# Minibinder design against an Acidianus PaREP1 family protein

The target was a PaREP1 family protein from Acidianus.

Target sequence: MTSIDIPEGIYLELKKKSEISNKPIEDILTDIVLSTLNTEEEIRVLQSLSYEMEKRGDLLEEKGDLVSAGEAYWKSLSFILKAIGLRLGFEISTYQDYFSIIDYLSYKTGRNSLIVDFLNSEKLHGEFHPRPQDDNSFTIRRSHLKTLLTVLRQMITQTEITY

Starting binder: DLDELRRYYGSNPDALPRLRFRLFRYLMRRADGDDDDDDDDDISDDEIEVVLEYMTPEQRKFLRWFMRQHGLPLDDIEALLRR

All structures and changes in binding described here were computed, not measured.

## 1. Phenylalanine 62 to valine

The binder's Phe62, in helix 5, packed against the target's Leu88, Phe90, Ile101 and Tyr104. The binder bearing valine was predicted to stick far worse than the starting design, which remained the current lead. No reliable pose emerged, probably because valine was too small to span this hydrophobic patch.

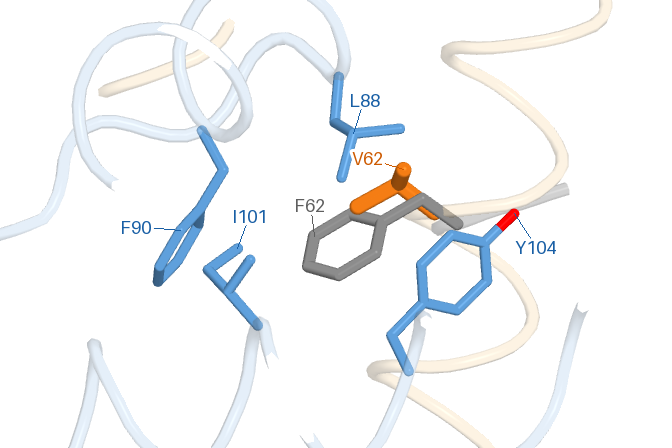
Phenylalanine 62 (gray) to valine (orange), overlaid on the earlier pose, with target Leu88, Phe90, Ile101 and Tyr104 (blue). In every panel, a dashed line is a polar contact in that particular model; the text follows the consensus of the predictions, so the two can differ.

## 2. Leucine 16 to phenylalanine

Leu16, in binder helix 2, had no lasting contact with the target. With phenylalanine there, the complex was expected to form less readily, and the lead stood. The ring found no steady partner either, so the contacts did not explain the loss.

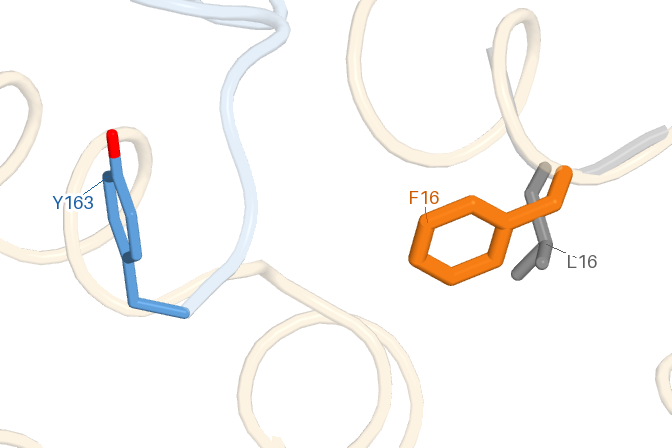
Leucine 16 to phenylalanine, with target Tyr163.

## 3. Phenylalanine 24 to methionine

The binder's Phe24, in helix 2, rested against the target's Phe90. Once methionine was in the sequence, predicted affinity was lower, and the replacement was dropped. Methionine still touched Phe90, though its flexible chain may have fitted less snugly.

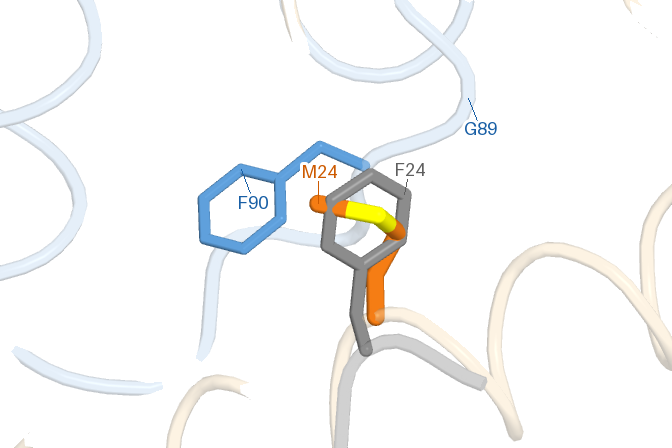
Phenylalanine 24 to methionine, with target Gly89 and Phe90.

## 4. Proline 17 to phenylalanine

Pro17, in binder helix 2, only grazed the target's Thr39. The phenylalanine variant was modelled as a much weaker binder and was discarded. It could not be placed with confidence; a rigid, nonpolar ring may have suited this polar part of the target poorly.

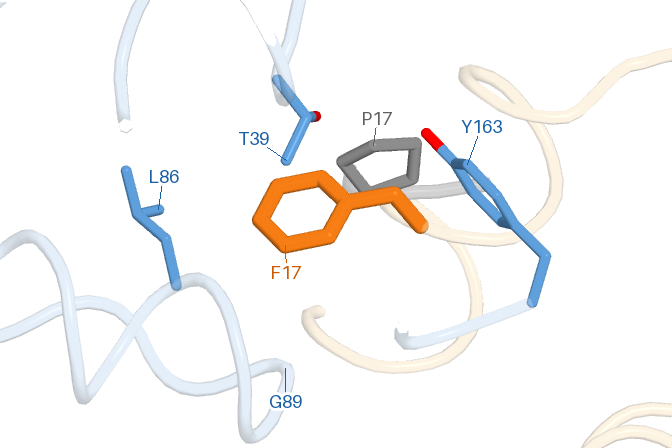
Proline 17 to phenylalanine, with target Thr39, Leu86, Gly89 and Tyr163.

## 5. Arginine 20 to glutamate and phenylalanine 62 to leucine

The binder's Arg20, in helix 2, lay against the target's Gly89, while Phe62 covered the hydrophobic patch. Introduced together, glutamate and leucine compromised predicted affinity, and neither was kept.

The binder adopted a different pose. Glu20 packed against and hydrogen-bonded to the target's Tyr104 and formed a salt bridge with Lys108, while Leu62 touched Tyr107. Leaving the patch may have cost more than these contacts returned, but the effects of the two replacements could not be separated.

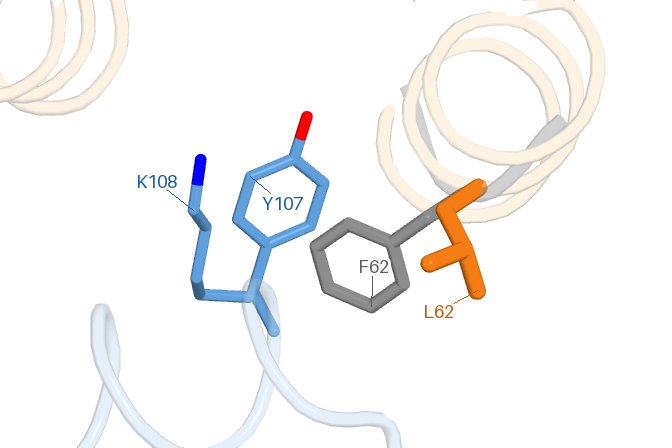
Phenylalanine 62 to leucine, with the old binder overlaid on the new pose beside target Tyr107 and Lys108.

## 6. Leucine 16 to alanine

This variant shortened the binder's Leu16, which had no steady target partner. It was predicted to stick worse than the current lead and was set aside. Alanine made no steady contact either, although the binder's Pro17 settled against Thr39 and its Phe21 against Leu86 and Gly89. Those gains left the decline unexplained.

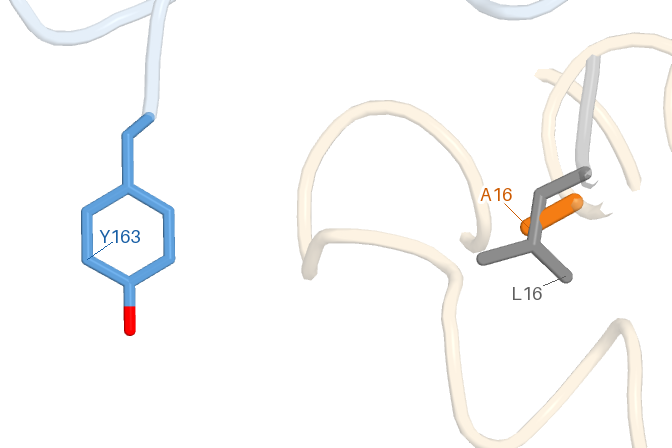
Leucine 16 to alanine, with target Tyr163.

## 7. Leucine 16 to methionine

Here the binder's Leu16, still without a regular target contact, received a side chain of similar size. The complex was expected to form about as readily, and leucine stayed. Methionine also remained clear of the target. Since both phenylalanine and alanine had fared worse, a medium-sized hydrophobic residue may have mattered to the binder's own structure.

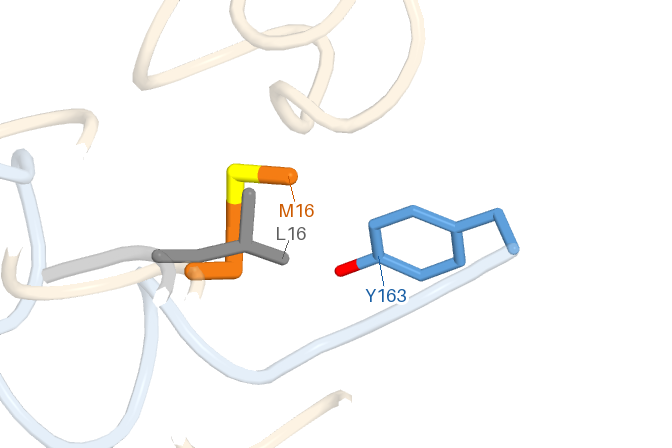
Leucine 16 to methionine, with target Tyr163.

## 8. Phenylalanine 24 to tyrosine

This replacement added a hydroxyl to the binder ring that touched the target's Phe90. With tyrosine in the sequence, predicted affinity was far lower, and the lead was unchanged. The model gave no dependable pose, perhaps because there was no room for the longer ring system.

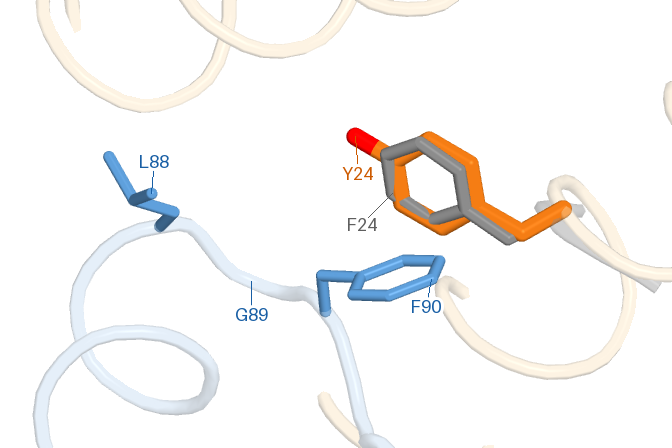
Phenylalanine 24 to tyrosine, overlaid on the earlier pose, with target Leu88, Gly89 and Phe90.

## 9. Glutamine 59 to glutamate

The binder's Gln59, in helix 5, hydrogen-bonded to the backbone of the target's Arg87 and packed against Leu88 and Gly89. The glutamate variant appeared a far weaker binder in the model and was dropped. No convincing complex formed. Glutamate cannot donate a hydrogen bond as glutamine does, and its charge was probably unwelcome beside backbone carbonyls.

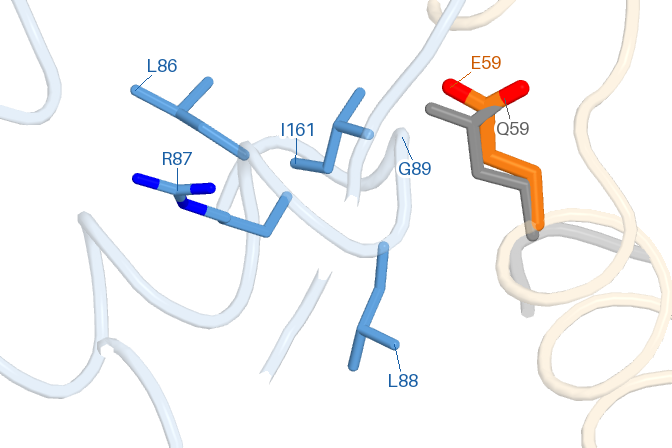
Glutamine 59 to glutamate, overlaid on the earlier pose, with target Leu86, Arg87, Leu88, Gly89 and Ile161.

## 10. Lysine 61 to glutamate

Lys61, in binder helix 5, brushed the target's Tyr104 and Lys108. Introducing glutamate improved predicted affinity, and this variant became the current lead.

Glu61 formed a salt bridge with Lys108, plausibly turning repulsion between like charges into attraction. The binder's Glu58 also shifted, giving up its hydrogen bond to Tyr104 and its packing against Lys108 while gaining a salt bridge with Arg87.

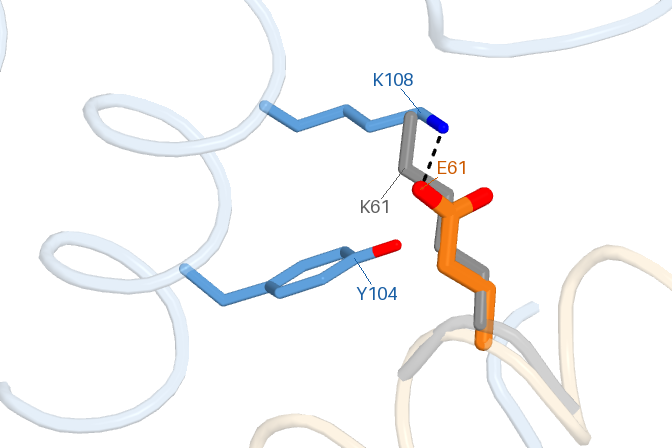
Lysine 61 to glutamate, with target Tyr104 and Lys108.

## 11. Phenylalanine 24 to methionine, with Glu61 present

The binder's Phe24, lying against the target's Phe90, was replaced again in the new lead. The binder bearing methionine was predicted to stick worse, so phenylalanine stayed. Met24 still reached Phe90, but the binder's Trp65 lost touch with Ser100 and its Phe66 with Phe90, suggesting looser packing nearby.

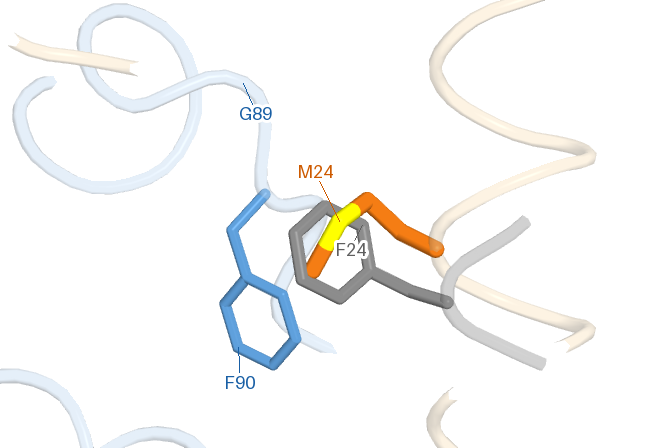
Phenylalanine 24 to methionine, with target Gly89 and Phe90.

## 12. Proline 17 to arginine

The binder's Pro17 still made only glancing contact with the target's Thr39. With arginine there, the complex was expected to form more readily, and the variant took over as lead. Arg17 made salt bridges with the target's Glu42 and Glu91. Its long, positively charged side chain probably complemented this acidic site in a way that neither proline nor phenylalanine could.

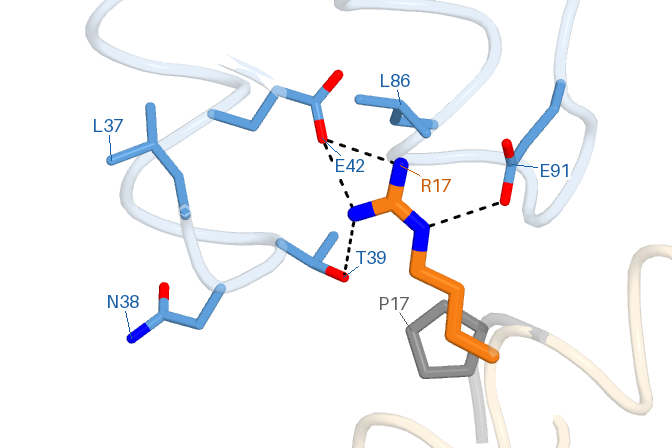
Proline 17 to arginine, with target Leu37, Asn38, Thr39, Glu42, Leu86 and Glu91.

## 13. Phenylalanine 62 to leucine

The binder's Phe62, seated among the target's Leu88, Phe90, Ile101 and Tyr104, was now changed to leucine on its own. Predicted affinity was then far lower, and the lead stood. As with valine, no credible pose emerged, suggesting that the patch needed a broad aromatic ring and not merely a hydrophobic group.

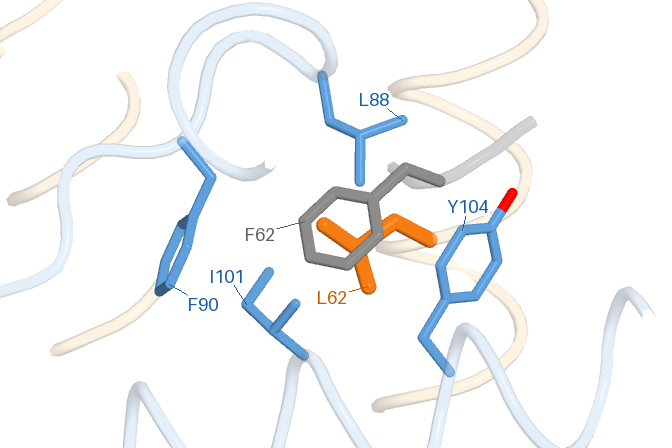
Phenylalanine 62 to leucine, with target Leu88, Phe90, Ile101 and Tyr104.

## 14. Phenylalanine 24 to aspartate

This variant put a short acidic side chain where the binder's Phe24 met the target's Phe90. As modelled, it bound about as well as the current lead, and it was not adopted.

Asp24 still touched Phe90. The binder's Arg20 gained packing and a hydrogen bond to the backbone of Gly89, and its Phe21 reached Ser93. These may have offset the lost ring, though the contacts did not fully explain why aspartate was tolerated when methionine and tyrosine were not.

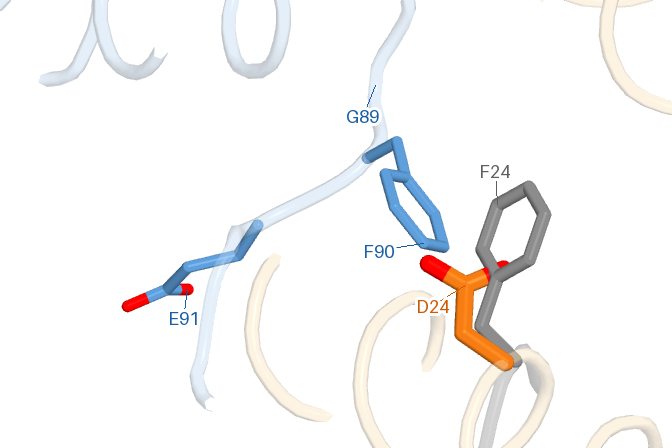
Phenylalanine 24 to aspartate, with target Gly89, Phe90 and Glu91.

## 15. Methionine 28 to lysine and glutamate 58 to glutamine

Met28, in binder helix 2, touched the target's Phe90. Glu58, in binder helix 5, packed against Arg87 and Leu88, formed a salt bridge with Arg87 and hydrogen-bonded to the backbone of Ile161. Introduced together, lysine and glutamine improved predicted affinity, and both were carried forward.

Lys28 kept the Phe90 contact and added a salt bridge with the target's Asp97. Gln58 lost Arg87 but retained the backbone hydrogen bond and packed against Leu88, Glu160 and Ile161. The new charge pair may have helped, as may removing a negative charge near Glu160; neither replacement was tested alone.

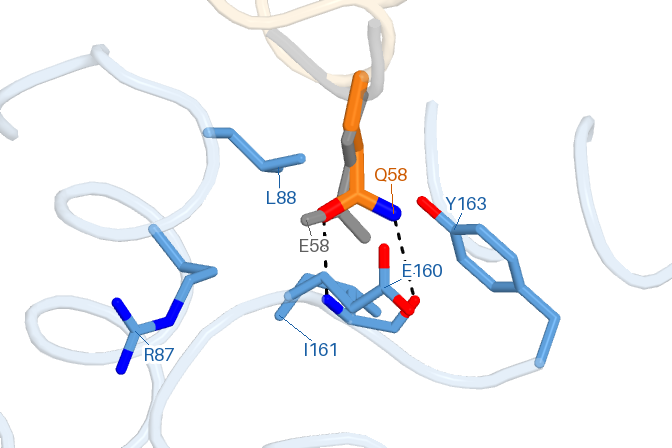
Glutamate 58 to glutamine, with target Arg87, Leu88, Glu160, Ile161 and Tyr163.

## 16. Glutamine 58 to alanine

The binder's Gln58 lay against the target's Leu88, Glu160 and Ile161, hydrogen-bonding to the Ile161 backbone. The binder bearing alanine was predicted to stick about as well as the lead, which kept glutamine. Ala58 touched the target's Thr162 and Tyr163 and made a backbone-to-backbone hydrogen bond with Tyr163, which the binder's Pro57 also reached. The target's tail apparently adjusted, trading old contacts for comparable ones.

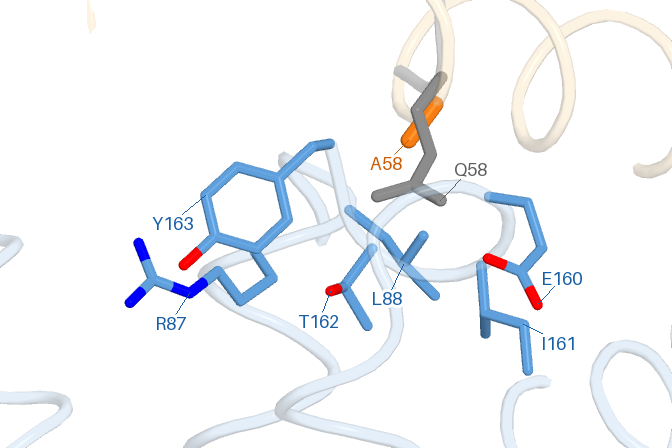
Glutamine 58 to alanine, with target Arg87, Leu88, Glu160, Ile161, Thr162 and Tyr163.

## 17. Glutamine 69 to arginine

Gln69, in binder helix 5, had no persistent target contact. With arginine there, the complex was expected to form about as readily, and the lead was retained. Arg69 made a salt bridge with the target's Asp103, but an exposed charge pair may add little when water competes for both partners.

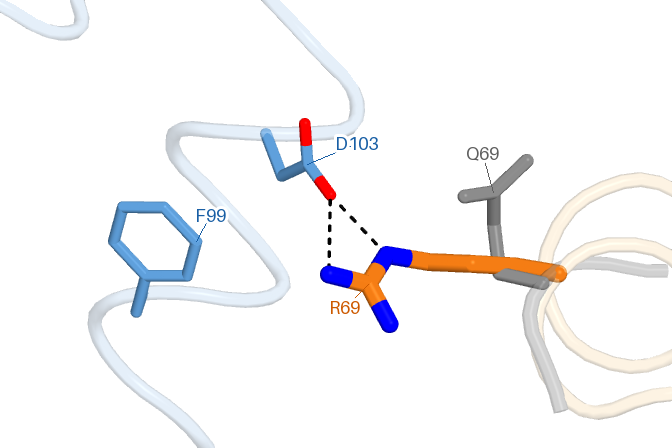
Glutamine 69 to arginine, with target Phe99 and Asp103.

## The final design

The best design was variant 15, carrying Arg17, Lys28, Gln58 and Glu61. It had a confidently modelled interface and was predicted to bind far better than the starting design.

Final binder: DLDELRRYYGSNPDALRRLRFRLFRYLKRRADGDDDDDDDDDISDDEIEVVLEYMTPQQREFLRWFMRQHGLPLDDIEALLRR

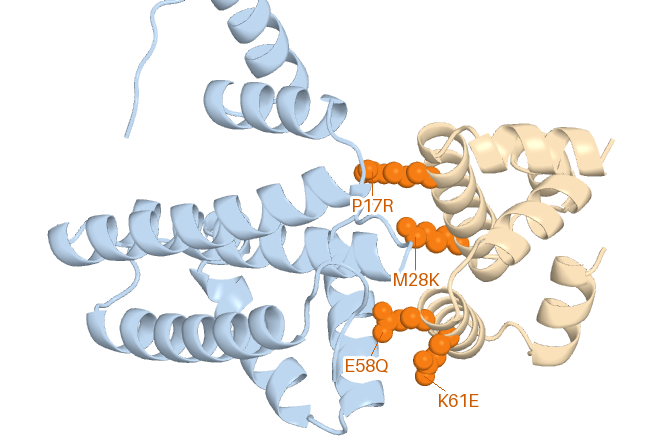
The final complex, with the target pale blue, the binder pale orange and side chains that differ from the start as orange spheres.

## What the predictions favored

The predictions favored an aromatic core bordered by complementary charges. Binder Phe62 anchored it against the target's Leu88, Phe90 and Tyr104, and smaller aliphatic residues fared badly there. Binder Trp65, against Ser100, Asp103, Tyr104 and Tyr107, Phe66, against Phe90, and Phe21, against Glu91 and Ser93, also contributed contacts but were never varied. At binder position 24, phenylalanine or aspartate served, while methionine and especially tyrosine were disfavored.

Around the core, the models preferred arginine at binder position 17, facing the target's Glu42 and Glu91, and glutamate at 61, facing Lys108. Lys28, facing Asp97, was favored jointly with Gln58, where alanine did about as well. An extra salt bridge from position 69 brought no clear gain. The binder replacements to avoid also included phenylalanine at 17, glutamate in place of the neutral Gln59, and much larger or smaller side chains at 16.